Researcher: A phenylalanine stands out in the helical site on our target, the Methylobacterium flagellar protein FlaF.

The target sequence is: MSYGASAYARVAQTALSPREAEAAVLIKAAGRLQTIQEDWQNQSGALNEALNFNQKVWTIIAGAATAPESQLPIEIKTSIAELSTFVFKRMIDTMIDPKAEKLSALININHQIAAGLRT

The starting minibinder is: MKDFDEEERRVMRELQEAGNAYKKSRTDEDLDVFAQKFMEADLVFLGRPNYDDFLEFFQSIIEDVKQ

The two are predicted to dock like this:
Amino acid sequence: MSYGASAYARVAQTALSPREAEAAVLIKAAGRLQTIQEDWQNQSGALNEALNFNQKVWTIIAGAATAPESQLPIEIKTSIAELSTFVFKRMIDTMIDPKAEKLSALININHQIAAGLRT
Amino acid sequence: MKDFDEEERRVMRELQEAGNAYKKSRTDEDLDVFAQKFMEADLVFLGRPNYDDFLEFFQSIIEDVKQ
Repeated sequence: MSYGASAYARVAQTALSPREAEAAVLIKAAGRLQTIQEDWQNQSGALNEALNFNQKVWTIIAGAATAPESQLPIEIKTSIAELSTFVFKRMIDTMIDPKAEKLSALININHQIAAGLRT
Repeated sequence: MKDFDEEERRVMRELQEAGNAYKKSRTDEDLDVFAQKFMEADLVFLGRPNYDDFLEFFQSIIEDVKQ
């Protein structure tokens, strides 16, 4: 089971208004995870804090996009829900069994969504 | 002493149940439910003064699943 991050960047371009502040926060969350991934031996102690930060960002984004007042087509709401479930599953799995390679999907997804928001 | 309102207690109970189910089964379906219940609970607590208490509760579930 894998989902293309590029497909979800397209959803962000369509479903979410371009917002530089939200894109910047997604990039910041990805950057913290990437720093930990690149220096796992010395920085894995900060893993849970970095995952919690990414979690909060995604709760806000997913909550806004899937809210009843959102005028998004049902297909787009469904796609956002599926992506959010993957993100939260990966974060939970990584908290339970920490491994640096598990961060790659989270980092990539954040970058793709941020790119979609900036266009 | 931590006071949670009725909706807070409901989402915490459902999250605990989902964590327990995933701990037992280790299936992808139960992890889906666990993640969905976490997001639901996180939306209830986000921005509230007791949010850190909720995160502590969630962390206790994670630690139990690790055992």

Modeller: Every structure and outcome here is a computed prediction, with no assay behind it. That phenylalanine is the target's Phe88, which meets the binder's second helix. Each replacement is made in the binder and judged against the incumbent, the best design so far.

Researcher: Would leucine in place of Asp42 help or hurt?

Modeller: Hurt, by prediction. This second-helix aspartate hydrogen-bonds to the target's Gln55 and Thr59. Leucine rests against Thr59 and Phe88 but cannot make those bonds, which probably explains the loss.

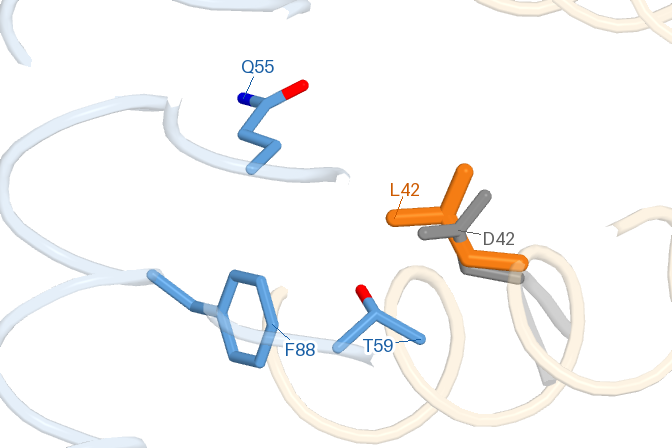
Leucine in place of Asp42 near Gln55, Thr59 and Phe88, with the old side chain gray, the new one orange and target residues blue. Each close-up shows one of several predicted models, with close polar atoms joined by dashes; some don't hold up in repeat predictions, and the text doesn't count them.

Researcher: Should asparagine in place of Phe38, with lysine in place of Ile62, go into affinity maturation?

Modeller: Optional; predicted binding barely moves. On the second helix, position 38 keeps the target's Phe88 and trades Gln55 for Ile92. On the third, lysine keeps the target's Met95 but loses Ile96.

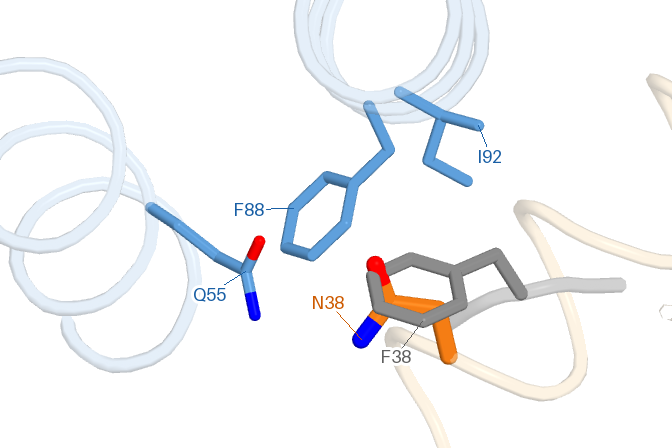
Asparagine in place of Phe38, with target Gln55, Phe88 and Ile92.

Researcher: Up, down or flat for phenylalanine in place of Asp42?

Modeller: Far down, in the prediction. The ring touches the target's Thr59, but both hydrogen bonds go, as does one from binder Tyr51 to target Gln55. A bulky, nonpolar group seems ill suited to these polar neighbors.

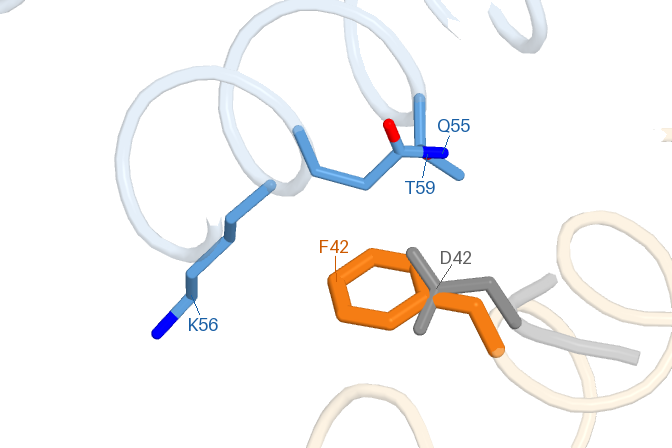
Phenylalanine in place of Asp42, with target Gln55, Lys56 and Thr59.

Researcher: What comes of isoleucine in place of Gln36 with asparagine in place of Asp42?

Modeller: Improvement, as modelled, so this becomes the incumbent. Position 36 only grazes the target's Thr85, before and after. Asparagine drops the charge, keeps the hydrogen bond to target Gln55 and nestles against it and Thr59. That looks the likelier cause, though neither replacement appears alone.

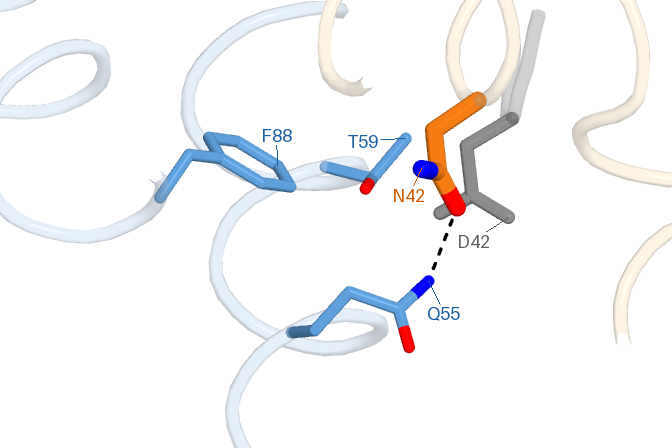
Asparagine in place of Asp42, with target Gln55, Thr59 and Phe88.

Researcher: Is binding better with methionine in place of Phe38 and tyrosine in place of Asp52?

Modeller: Not better; it is predicted to be about the same. Flexible methionine covers the target's Gln55, Phe88 and Ile92, as the ring does. The third-helix aspartate only brushes target Lys56, and tyrosine finds no steady partner.

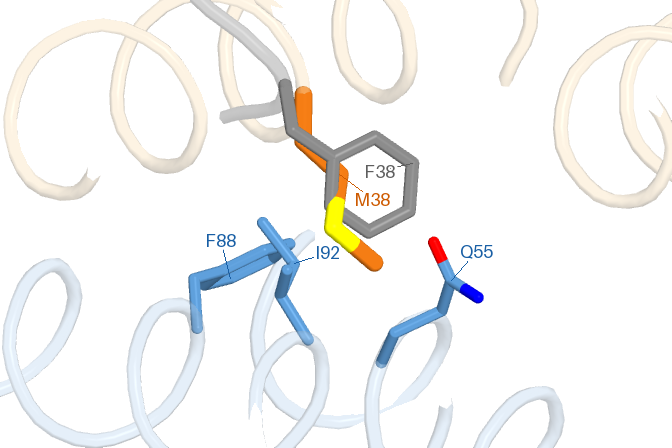
Methionine in place of Phe38, with target Gln55, Phe88 and Ile92.

Researcher: Does aspartate in place of Phe34 gain or lose affinity?

Modeller: It loses a great deal of predicted affinity. The second-helix ring lies against the target's Ile92, and with aspartate no reliable binding arrangement emerges. A charge in that greasy spot is presumably costly.

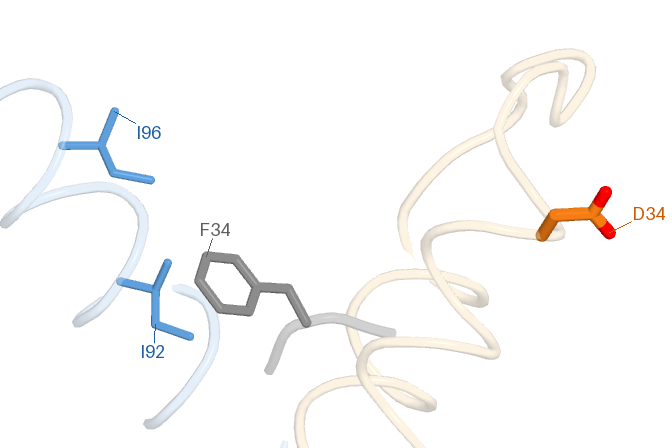
Aspartate in place of Phe34, overlaid on the incumbent's pose, with target Ile92 and Ile96.

Researcher: Would glutamate in place of Asp32, with leucine in place of Asn42, help or hurt?

Modeller: Hurt, the prediction says. Glutamate keeps the salt bridge from the second helix to the target's Lys89 and also reaches Thr85. Leucine again forfeits the hydrogen bond to target Gln55, making it the likelier culprit.

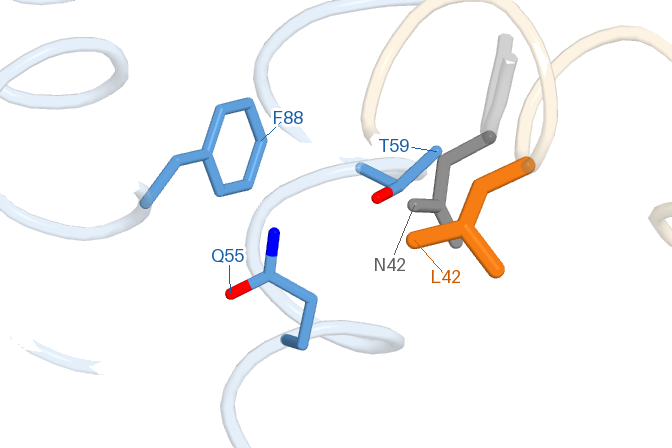
Leucine in place of Asn42, with target Gln55, Thr59 and Phe88.

Researcher: Should leucine in place of Phe38 go into maturation?

Modeller: Yes; it boosts predicted binding, and this mutant is the new incumbent. Leucine gives up the target's Gln55 but holds Phe88 and Ile92. Binder Leu43, Leu46 and Leu55 gain contacts with target Thr59, Lys56 and Asn52 respectively, though binder Tyr51 and Phe58 each lose one. Perhaps the compact, branched side chain lets the helices settle together better.

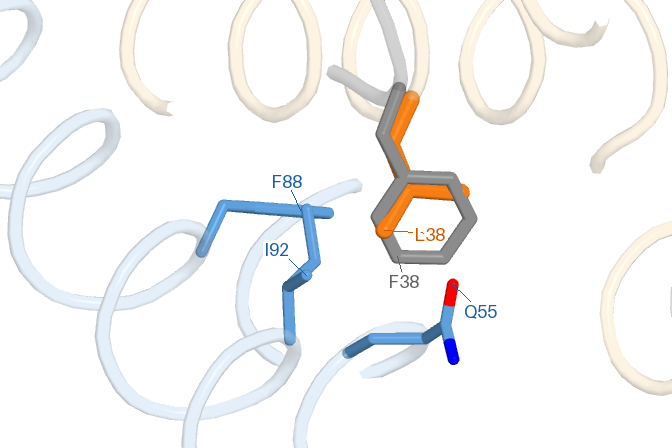
Leucine in place of Phe38, with target Gln55, Phe88 and Ile92.

Researcher: Up, down or flat for tryptophan in place of Asp28 with phenylalanine in place of Lys66?

Modeller: Down, as computed. Tryptophan merely skims the target's Lys89, where aspartate forms a salt bridge. Position 66, ending the third helix, touches target Ile96 either way. The lost charge pair is a plausible cause, but the two effects can't be separated.

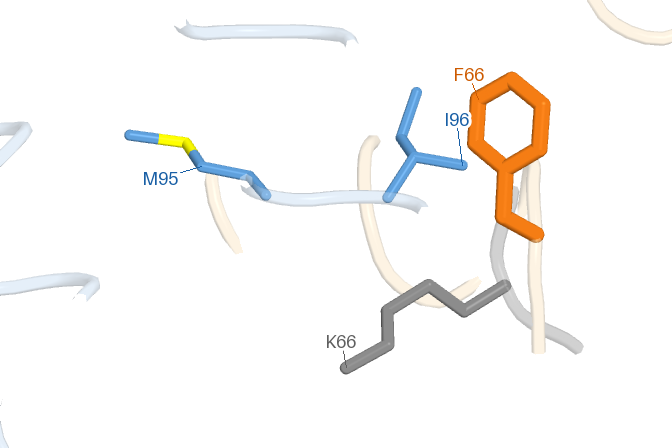
Phenylalanine in place of Lys66, with target Met95 and Ile96.

Researcher: A verdict on phenylalanine in place of both Ile36 and Leu38?

Modeller: Decline, by prediction. Position 36 loses its faint touch on the target's Thr85. The ring at 38 regains target Gln55, but binder Leu31, Met39 and Asn42 each shed a contact, while other contacts form. The result fits the earlier preference for leucine, though position 36 may contribute.

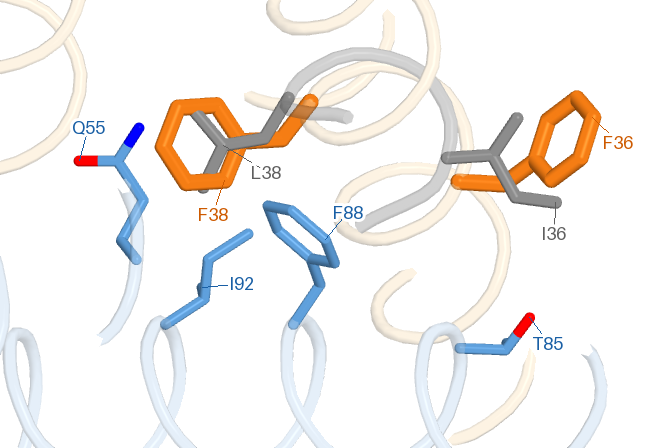
Phenylalanine in place of Leu38 and Ile36, with target Gln55, Thr85, Phe88 and Ile92.

Researcher: Is binding better with valine in place of Phe34 and asparagine in place of Val65?

Modeller: No, essentially unchanged in the model. Valine still meets the target's Ile92, and asparagine, late in the third helix, still meets Ile96. Position 34 apparently needs nonpolar character more than a ring.

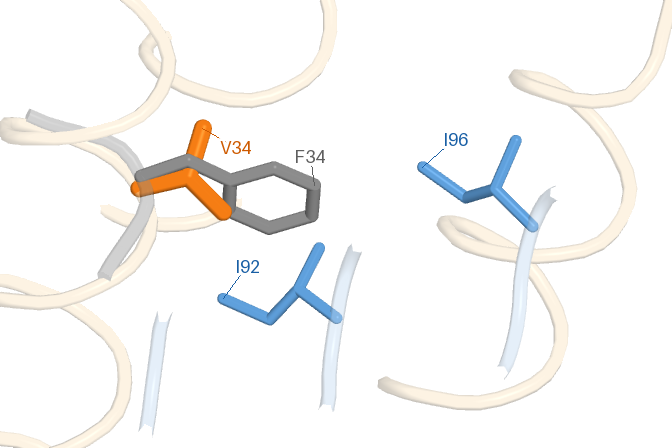
Valine in place of Phe34, with target Ile92 and Ile96.

Researcher: Does asparagine in place of Ile36 gain or lose affinity?

Modeller: Neither; predicted affinity holds about level. A glancing contact with the target's Thr85 becomes a hydrogen bond. At the rim of the interface, that bond may simply replace one to water.

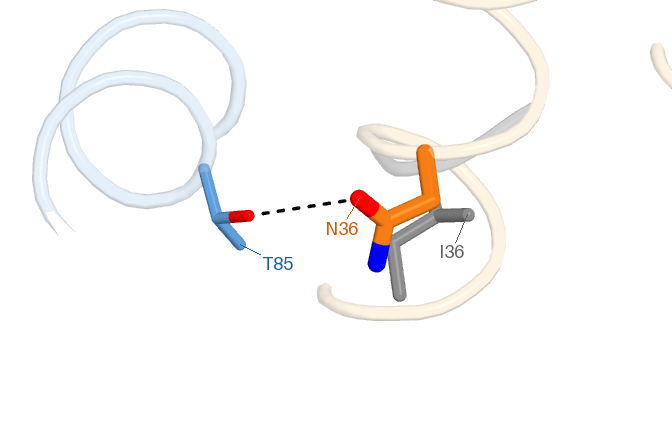
Asparagine in place of Ile36, with target Thr85.

Researcher: Would glutamate in place of Ala35, with leucine in place of Val65, help or hurt?

Modeller: Hurt, as modelled. The alanine tucks against the target's Phe88 and Lys89. Glutamate keeps both and adds Thr85, but binder Asp28 loses its salt bridge to Lys89, and binder Tyr22 leaves target Ile96. Leucine touches Ile96 as valine does. I suspect crowding at 35, even though binder Asp52 gains a salt bridge to target Lys56.

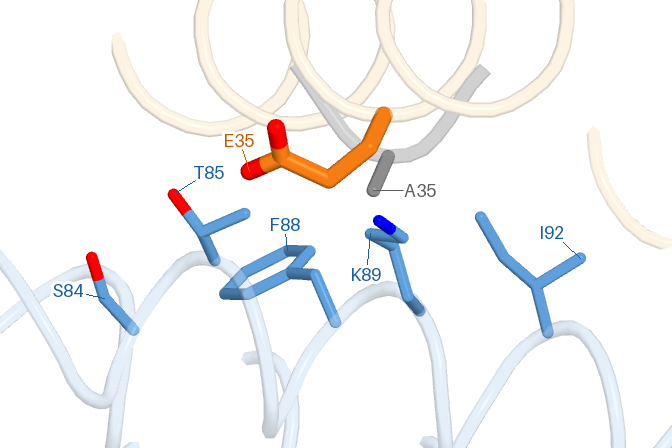
Glutamate in place of Ala35, with target Ser84, Thr85, Phe88, Lys89 and Ile92.

Researcher: Should glutamate in place of Arg26, with leucine in place of Val65, go into maturation?

Modeller: Optional; binding is expected to stay much the same. The loop arginine hardly reaches the target's Ile96, glutamate has no lasting contact, and leucine keeps Ile96. That strengthens the suspicion about glutamate at 35.

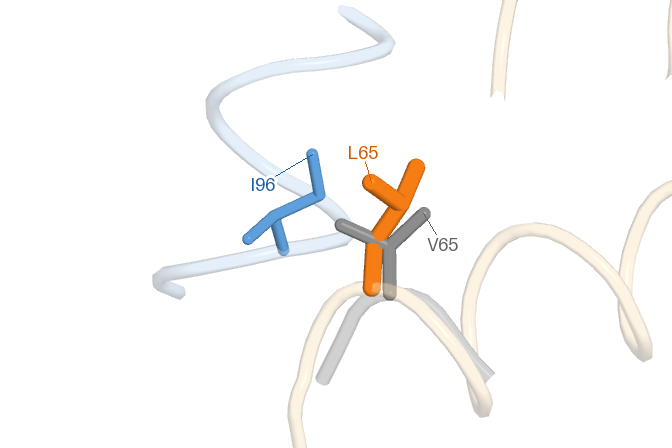
Leucine in place of Val65, with target Ile96.

Researcher: Up, down or flat for histidine in place of Asn42?

Modeller: Flat, by prediction. Histidine preserves the hydrogen bond to the target's Gln55 and the packing with Gln55 and Thr59. So a ring can fit here, seemingly provided it can hydrogen-bond.

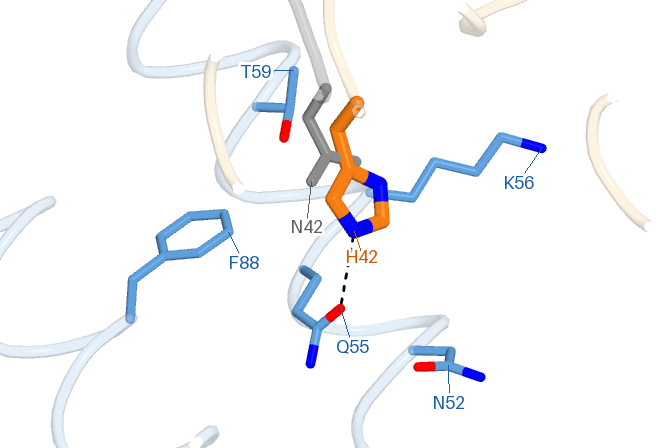
Histidine in place of Asn42, with target Asn52, Gln55, Lys56, Thr59 and Phe88.

Researcher: What is the effect of asparagine in place of Arg26 with alanine in place of Ile36?

Modeller: None to speak of, as computed. Faint contacts with the target's Ile96 and Thr85 vanish, and binder Met39 also slips off Thr85. Both replaced positions look peripheral.

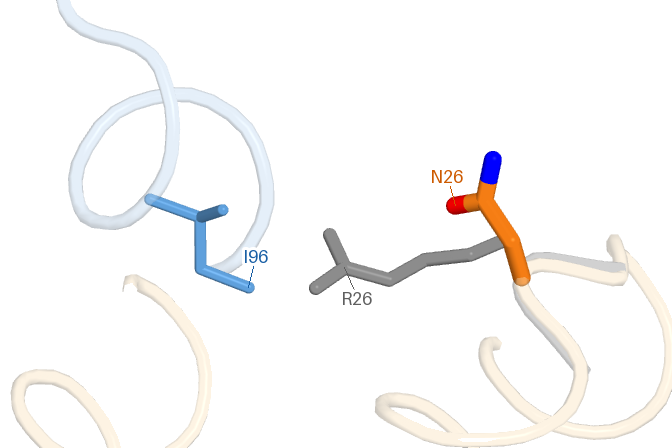
Asparagine in place of Arg26, with target Ile96.

Researcher: Is binding better with asparagine in place of Leu38 and isoleucine in place of Phe58?

Modeller: No, it is predicted to be worse. Asparagine hydrogen-bonds to the target's Gln55 and keeps Ile92 but leaves Phe88. On the third helix, isoleucine loses the ring's contact with target Met95. Either loss of nonpolar packing could be responsible.

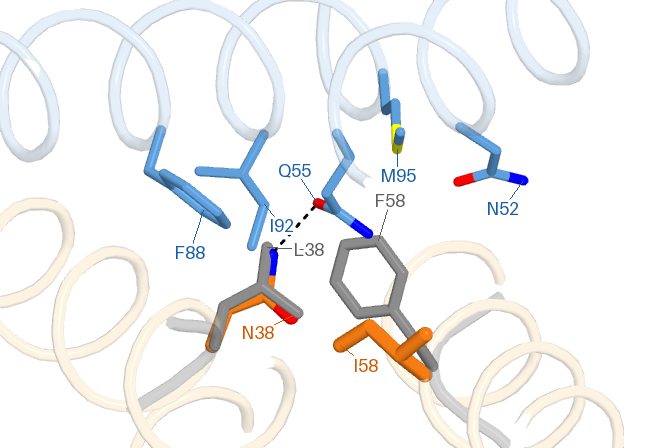
Asparagine in place of Leu38 and isoleucine in place of Phe58, with target Gln55, Phe88, Ile92 and Met95.

Researcher: Does glutamate in place of Asp32 gain or lose affinity?

Modeller: Neither, in the prediction. The longer acid keeps the salt bridge to the target's Lys89 and adds a contact with Thr85. That points to leucine at 42 as the trouble in their earlier pairing.

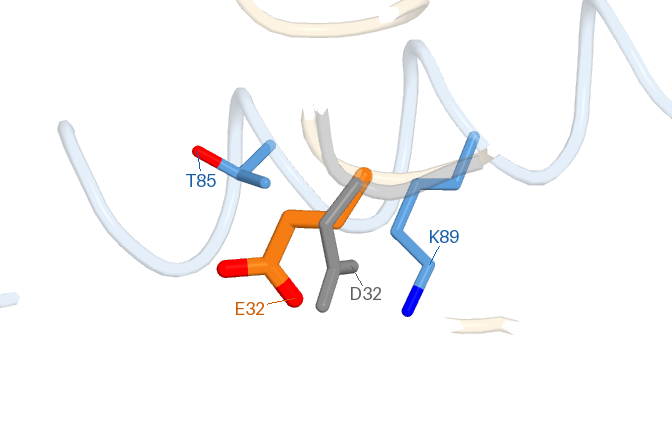
Glutamate in place of Asp32, with target Thr85 and Lys89.

Researcher: Which design comes out best overall?

Modeller: The one with isoleucine in place of Gln36, leucine in place of Phe38 and asparagine in place of Asp42. It is predicted to bind far better than the start, with a confidently modelled interface.

Its sequence is: MKDFDEEERRVMRELQEAGNAYKKSRTDEDLDVFAIKLMEANLVFLGRPNYDDFLEFFQSIIEDVKQ

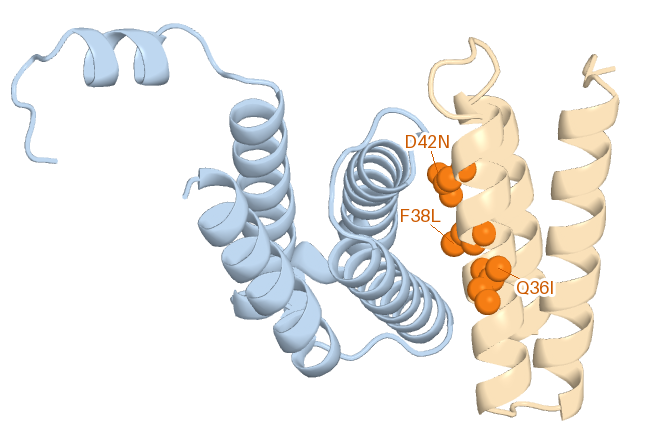
The final complex, target pale blue and binder pale orange, with side chains that differ from the start as orange spheres.

Researcher: What does this target want from a binder?

Modeller: The predictions favor nonpolar cover for the target's Phe88 and Ile92, with leucine at binder position 38, a hydrophobic residue at 34 and probably a small one at 35. Binder position 42 does best with an uncharged hydrogen-bonding partner for target Gln55, either asparagine or histidine. Acids at binder positions 28 and 32 pair with target Lys89, and binder Phe58 against target Met95 may be worth keeping. Binder positions 26, 36 and 65 seem forgiving. The replacements to avoid are aspartate at 34, leucine or phenylalanine at 42, and probably glutamate at 35 or tryptophan at 28.